# Shaping a nanobody against a bacterial DUF3224 protein

An arginine, long and positively charged, stands out among the methionines and other nonpolar side chains on the strands of this site. It belongs to the target, a bacterial DUF3224 domain-containing protein.

Target sequence: MIATGTFEVDLTPQEDEAAPAGRMVINKTYQGGLAGKGLGQMISKRTDNGVAVYFAIEEFEGTLKGRAGTFSLLHNGNMSAETQSLNISVLEGSASGDLAGLKGAMRIIQQDGKHSYELDFEL

Starting nanobody: QVQLVETGGGLVQPGGSLRLSCTASGFKLAGFFMNWVRQAPGKGLEWLSGIDPFFDVHYYADSVKGRFTISRDNAKNTLYLQMNSLQPDDTAVYFCAKGDSFGDFGVKNVSGLAYWGQGTQVTVSS

Folding the sequences together gives this model.
């Protein structure tokens, strides 16, 4: 099954001089097939030659095609001079409420500061 | 060696538009939070806009929201600031800047910005 829509996202840097990697809080508001909020923790690292990576755990709360519940998303984003990849998946076993047993993967489309998603999921 | 070079400043009438460019060398700007900052005559530094490398979230200070648009062209390693509806209070030297590696607070403020261009002058006068 496929859920589609848009989201607004805001990244808030975390002050921590002891941290070996950059840290951000992710705040998302989802619209469409997903309706609700995402709150995530992100770590990232960049190199001077343009390689970048981030990892995040995002907690969703709201509805998926009208089914109420919560679940977690795992993010792994990689960028280099020649390639980009973004893997986002539902953490198996994380879902609650009417979403219990949810599995899936999310794809994000970014254009001109606007964000769309496709969640390919199974219940 | 990291370098940032701003171009596109000049003299413009109130209500006019300008597009600033910032060309990066020595690094790929796609991998960094990139920022625009200005300094009006006799004033401190004012953060204007930023763009993050992972989600392409565009951030704007309230003073420019709706009038200025940040963008980038990763193939040209260039950051842009489209400035519309310019007013005399927008008269300033405009800089692009980025933070250092980690612990970087360069998004949404001037604190932690480690690398700066030389700036380009924008003058808005009747």
């Amino acid at each position: 099954m496929i859920a589609t829509g848009t989201f607004e996202v805001d990244l808030t840097p975390q002050e921590d001089e002891a941290a070996p990697a950059g840290r951000m809080v992710i705040n998302k508001t989802y619209q469409g097939g997903l309706a609700g909020k995402g709150l995530g923790q992100m770590i990232s690292k960049r190199t001077d030659n343009g390689v970048a990576v981030y990892f995040a755990i995002e907690e969703f709360e709201g509805t998926l095609k009208g089914r109420a519940g919560t679940f977690s998303l795992l993010h792994n984003g990689n960028m280099s001079a020649e390639t980009q990849s973004l893997n986002i998946s539902v953490l198996e076993g994380s879902a609650s409420g009417d979403l219990a047993g949810l599995k899936g993967a999310m794809r994000i489309i970014q254009q001109d500061g606007k964000h769309s998603y496709e969640l390919d999921f199974e219940l | 060696q990291v370098q940032l070079v701003e171009t596109g400043g000049g003299l413009v009438q109130p209500g006019g538009s300008l597009r600033l460019s910032c060309t990066a060398s020595g690094f790929k700007l796609a991998g960094f939070f990139m920022n625009w900052v200005r300094q009006a005559p006799g004033k401190g530094l004012e953060w204007l806009s930023g763009i993050d490398p992972f989600f392409d979230v565009h951030y704007y200070a309230d003073s420019v929201k709706g009038r200025f648009t940040i963008s980038r062209d990763n193939a040209k390693n260039t950051l842009y600031l489209q400035m519309n509806s310019l007013q005399p209070d927008d008269t300033a030297v405009y800089f692009c800047a980025k933070g250092d590696s980690f612990g970087d607070f360069g998004v949404k403020n001037v604190s932690g910005l480690a690398y700066w261009g030389q700036g380009t002058q924008v003058t808005v006068s009747s």

Numbering runs sequentially along each chain, not by an antibody scheme; the arginine is target R46. All structures and outcomes are computed rather than measured, with each effect judged by comparing predicted interfaces. Each candidate modifies the parent, the best design so far, in its binding loops, CDR1 to CDR3.

## Candidate 1

Q: What follows from F to G at positions 55 and 102, with F to Y at position 105?

A: The candidate ranks worse. In the parent, binder F55 lies against target L11, I26 and Y54, and F102 against target A21. Glycine cannot supply that nonpolar surface, which may explain why the model finds no reliable placement.

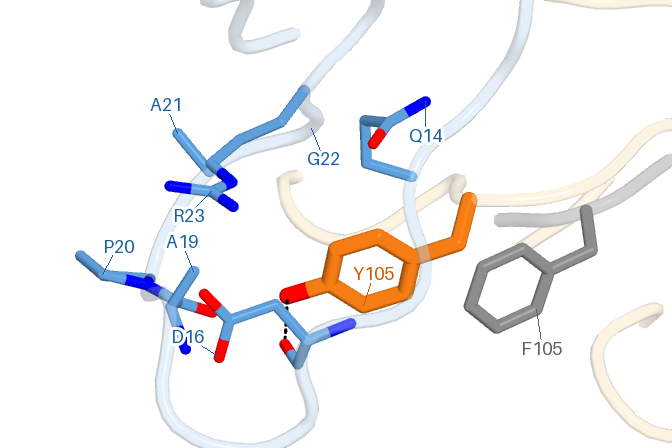
F to Y at position 105, old side chain gray and new orange, with target Q14, A21 and G22 in blue. Throughout, dashed lines are the polar contacts of just the one model drawn; a bond that most other predictions lack is treated as absent in the text.

## Candidate 2

Q: How about F to P at position 32, F to S at position 33 and Y to F at position 59?

A: These substitutions are predicted to be harmful. The binder's placement becomes uncertain. Rings that met target R46, L11 and M24 disappear, as does the hydroxyl available for binder Y59's hydrogen bond to the target L11 backbone.

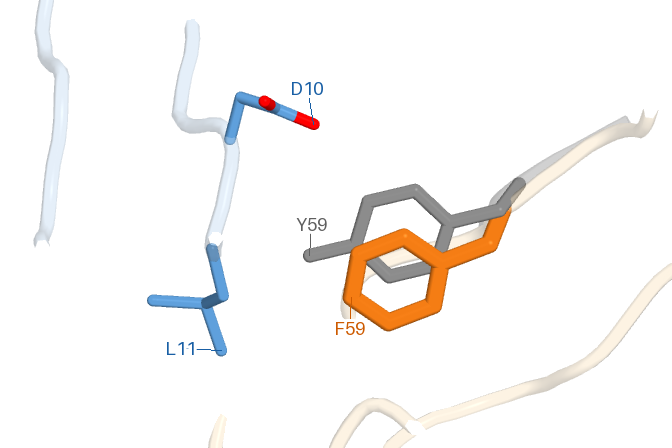
Y to F at position 59, with target D10 and L11.

## Candidate 3

Q: What do F to L at position 55 and Y to E at position 59 do?

A: They are predicted to diminish binding. No dependable complex emerges, but binder Y59 previously rested on target D10, so glutamate might bring like charges together.

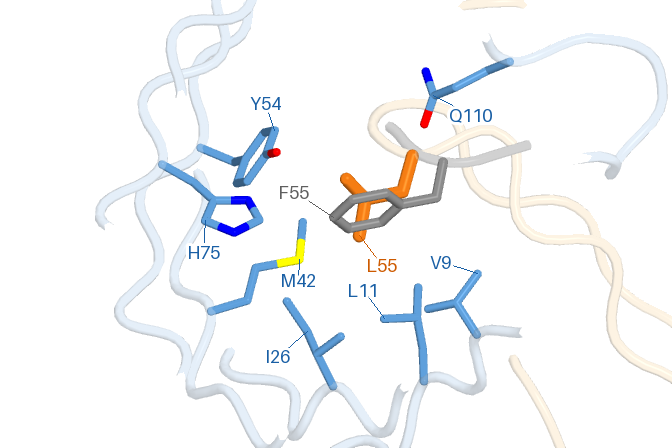
F to L at position 55, with target L11, I26 and Y54.

## Candidate 4

Q: What if CDR1 takes A to R at position 30 and G to L at position 31?

A: The pair is predicted to boost binding and is carried forward. Where alanine only grazed target M79, R30 hydrogen-bonds to target Q84. Binder L31 keeps glycine's backbone bond to target R46 and adds contact with target G50, V51, A52, M79 and S80, plausibly filling vacant space.

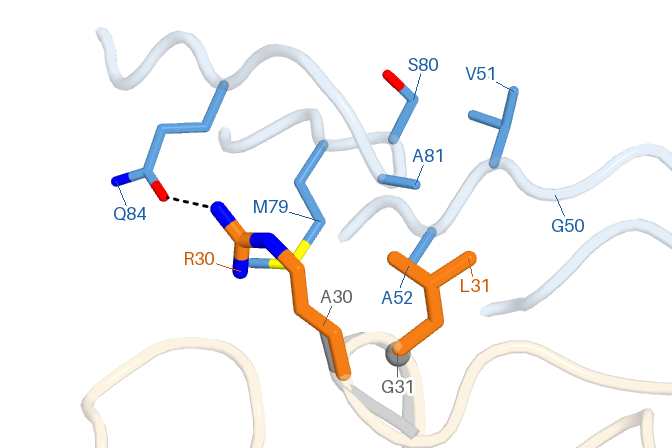
G to L at position 31 and A to R at position 30, with target G50, M79 and Q84.

## Candidate 5

Q: How do F to N at position 32, F to H at position 33 and V to I at position 107 fare?

A: They are predicted to be harmless, ranking about level, so the parent stays. Binder N32 adds a hydrogen bond to target R46 and I107 reaches target M24, while H33 loses target L11. Gains and losses may cancel.

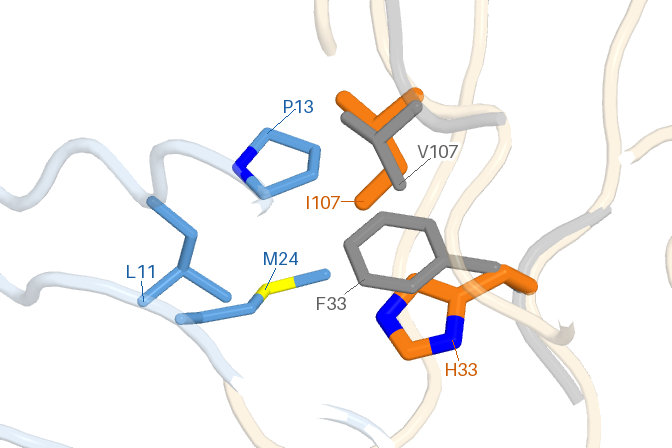
V to I at position 107 and F to H at position 33, with target L11, P13 and M24.

## Candidate 6

Q: What comes of L to H at position 31 and S to M at position 101?

A: This candidate ranks far worse, and the model cannot place it reliably. Polar histidine may suit leucine's niche by target V51 and M79 poorly, though methionine could also disturb the area around target R46.

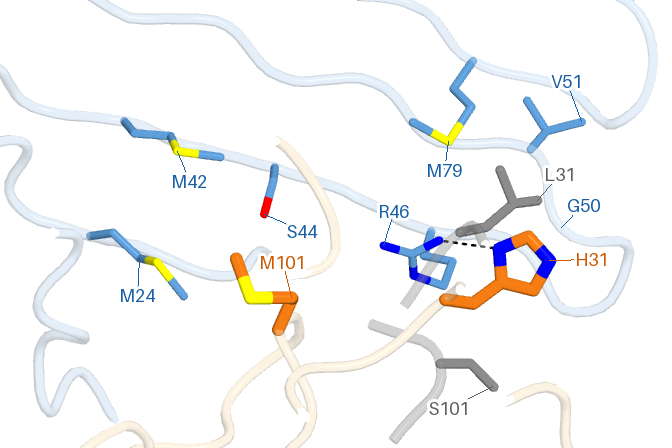
L to H at position 31 and S to M at position 101, with target R46, V51 and M79.

## Candidate 7

Q: And R to W at position 30, L to W at position 31 and Y to T at position 59?

A: The design is far less likely to bind, by the model. Its arrangement is unresolved, but it gives up side chains that hydrogen-bonded to target Q84 and L11, and two tryptophans may crowd CDR1.

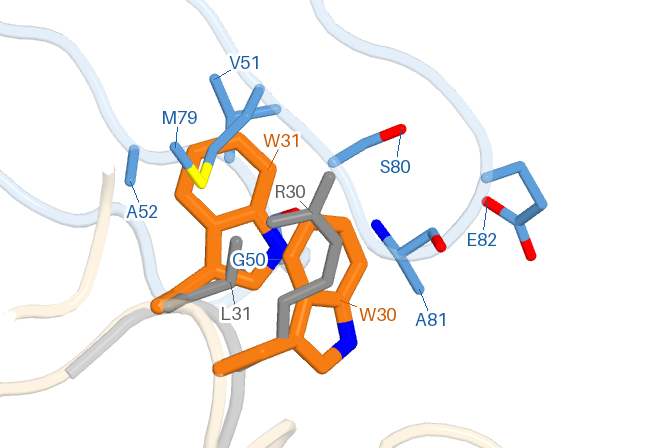
L to W at position 31 and R to W at position 30, overlaid on the parent's pose, with target G50, M79 and A81.

## Candidate 8

Q: What if CDR2 takes P to W at position 53, F to I at position 54 and F to L at position 55?

A: The candidate ranks better and becomes the parent. Proline only skimmed the surface, whereas W53 lies against target S44, R46, A52 and M79, all formerly touched by binder F54. The smaller I54 meets target L11, M24, M42 and Y54, and L55 retains the backbone bond to target H115. The loop seems to share out this largely nonpolar surface more effectively.

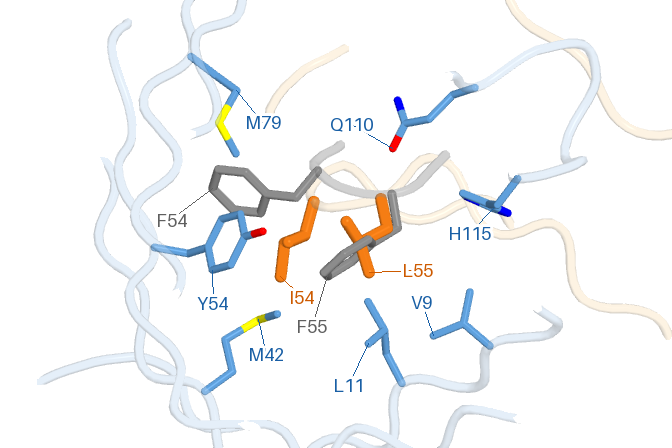
F to I at position 54 and F to L at position 55, with target L11, M42, Y54 and H115.

## Candidate 9

Q: What happens with F to Y at position 32, D to Y at position 52 and V to L at position 107?

A: The trio is predicted to be helpful and is kept. Binder Y32 stays against target R46, Y52 touches target M24 as well as L11, and L107 extends from target P13 to L11. Replacing a charge beside these nonpolar residues may help, although no substitution is isolated.

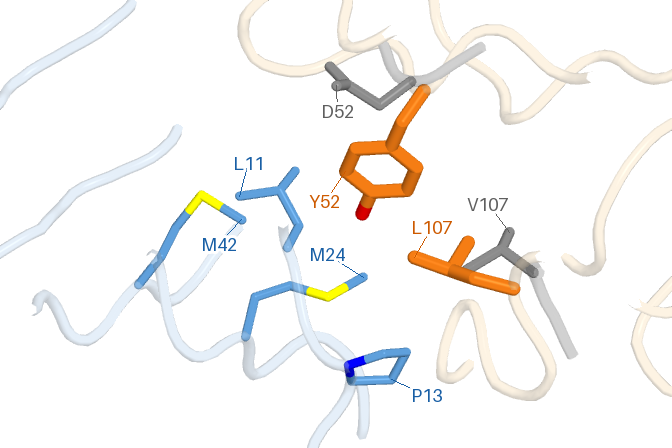
D to Y at position 52 and V to L at position 107, with target L11, P13 and M24.

## Candidate 10

Q: How about I to V at position 54, L to V at position 55 and Y to N at position 59?

A: They are predicted to diminish binding sharply, leaving no trustworthy complex. Shorter side chains may fall short of target M42 and Y54 from position 54, and of target D10 and L11 from position 59.

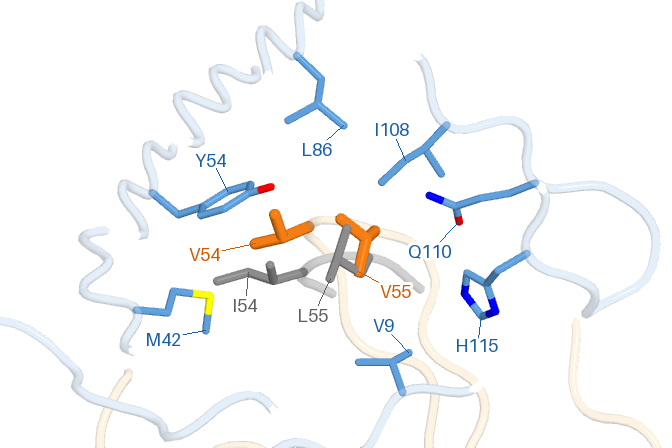
L to V at position 55 and I to V at position 54, with target M42, Y54 and H115.

## Candidate 11

Q: What follows from L to H at position 55, D to E at position 56 and F to N at position 105?

A: The result ranks far worse. Binder H55 gains a hydrogen bond to target Y54 but loses the backbone bond to target Q110. Binder E56 remains peripheral, and N105 merely brushes target E15, where phenylalanine rested. These shifts do not clearly explain so large a drop.

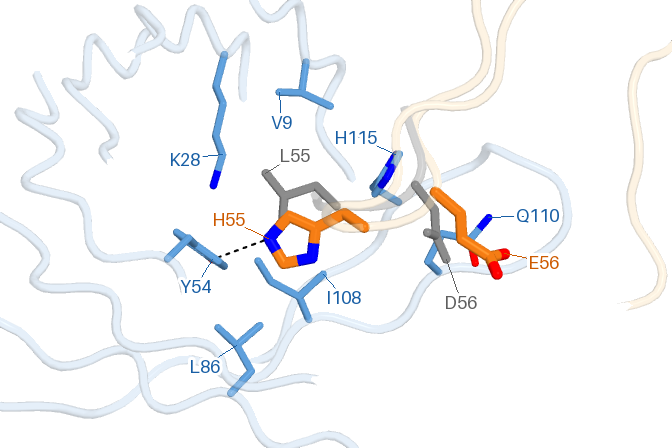
L to H at position 55 and D to E at position 56, with target Y54, Q110 and H115.

## Candidate 12

Q: What do Y to T at position 32, D to G at position 56 and V to N at position 57 do?

A: They are predicted to be very harmful, and the docking becomes uncertain. Polar asparagine may be a poor replacement for valine against target V9 and L11, while threonine may lose tyrosine's contact with target R46.

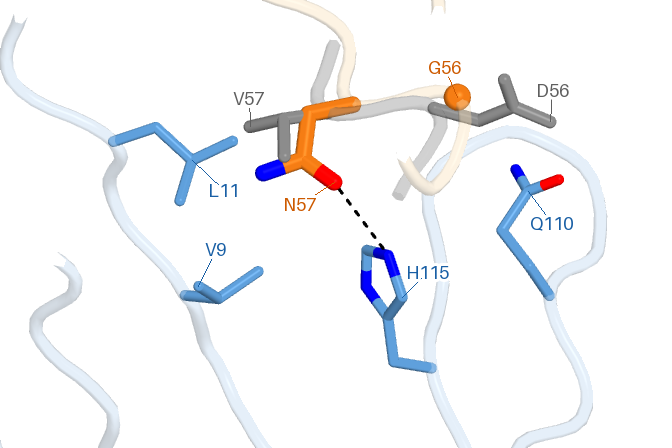
V to N at position 57 and D to G at position 56, with target V9, L11 and Q110.

## Candidate 13

Q: How do R to T at position 30, D to N at position 100 and G to L at position 103 fare?

A: By the model, this design is less likely to bind. Binder T30 loses target A81 and Q84, perhaps for lack of reach. Binder N100 preserves the backbone bond to target R46 but removes a nearby negative charge, and L103 adds little contact.

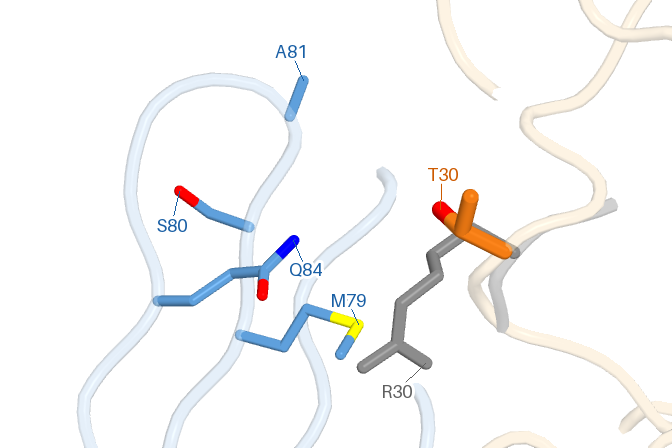
R to T at position 30, with target M79, A81 and Q84.

## Candidate 14

Q: What comes of L to F at position 31, I to W at position 54 and L to V at position 107?

A: The candidate ranks far worse. The larger rings find new contacts, including target A81 and I26, but binder positions 57 and 107 lose target L11, and Y32 loses target R46. Extra bulk may displace neighbouring contacts.

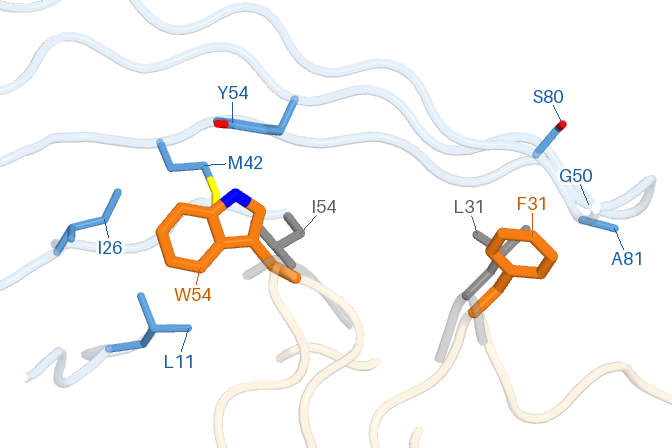
L to F at position 31 and I to W at position 54, with target I26, M42 and A81.

## Candidate 15

Q: What happens with Y to L at position 32 and L to I at position 107?

A: The pair is predicted to diminish binding greatly. Binder L32 scarcely reaches target R46, where tyrosine rested, and I107 trades target L11 for M24. Both remain hydrophobic, so shape may be the issue.

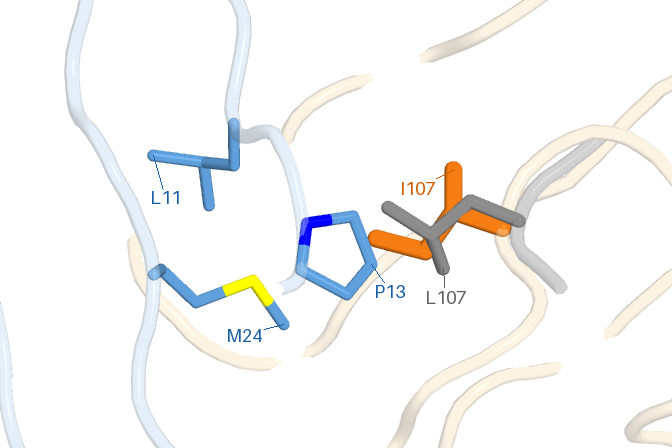
L to I at position 107, with target L11, P13 and M24.

## What this target wants

Candidate 9 is the overall best, ranking far better than the start, with moderate confidence in its predicted interface.

Final sequence: QVQLVETGGGLVQPGGSLRLSCTASGFKLRLYFMNWVRQAPGKGLEWLSGIYWILDVHYYADSVKGRFTISRDNAKNTLYLQMNSLQPDDTAVYFCAKGDSFGDFGLKNVSGLAYWGQGTQVTVSS

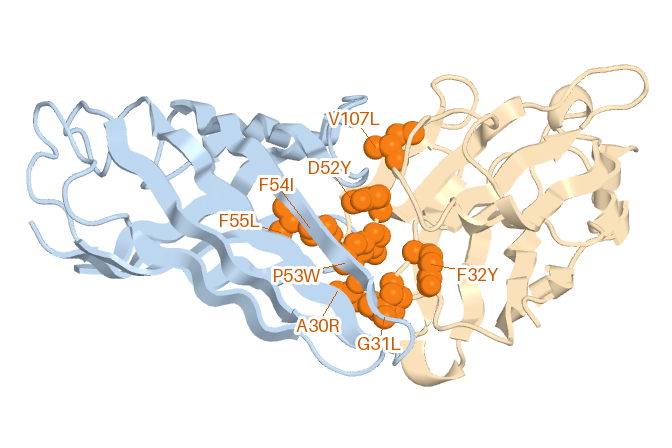
The final complex, target pale blue and binder pale orange, with side chains that differ from the start as orange spheres.

The predictions favor surrounding target R46, using binder L31, Y32 and W53 for packing and D104 for a salt bridge. They also favor nonpolar cover: binder Y52, V57 and L107 around target L11, and I54 against target M42 and Y54. Long polar side chains complete the interface, with binder R30 bonding to target Q84, and Y59 and K108 to target D10. Binder L55 offers its backbone to target Q110 and H115.

Because substitutions come in groups, individual preferences remain inferences. With that caution, the predictions favor avoiding rings at position 31, shorter replacements for binder R30, a polar residue at position 57, and any replacement of binder Y59.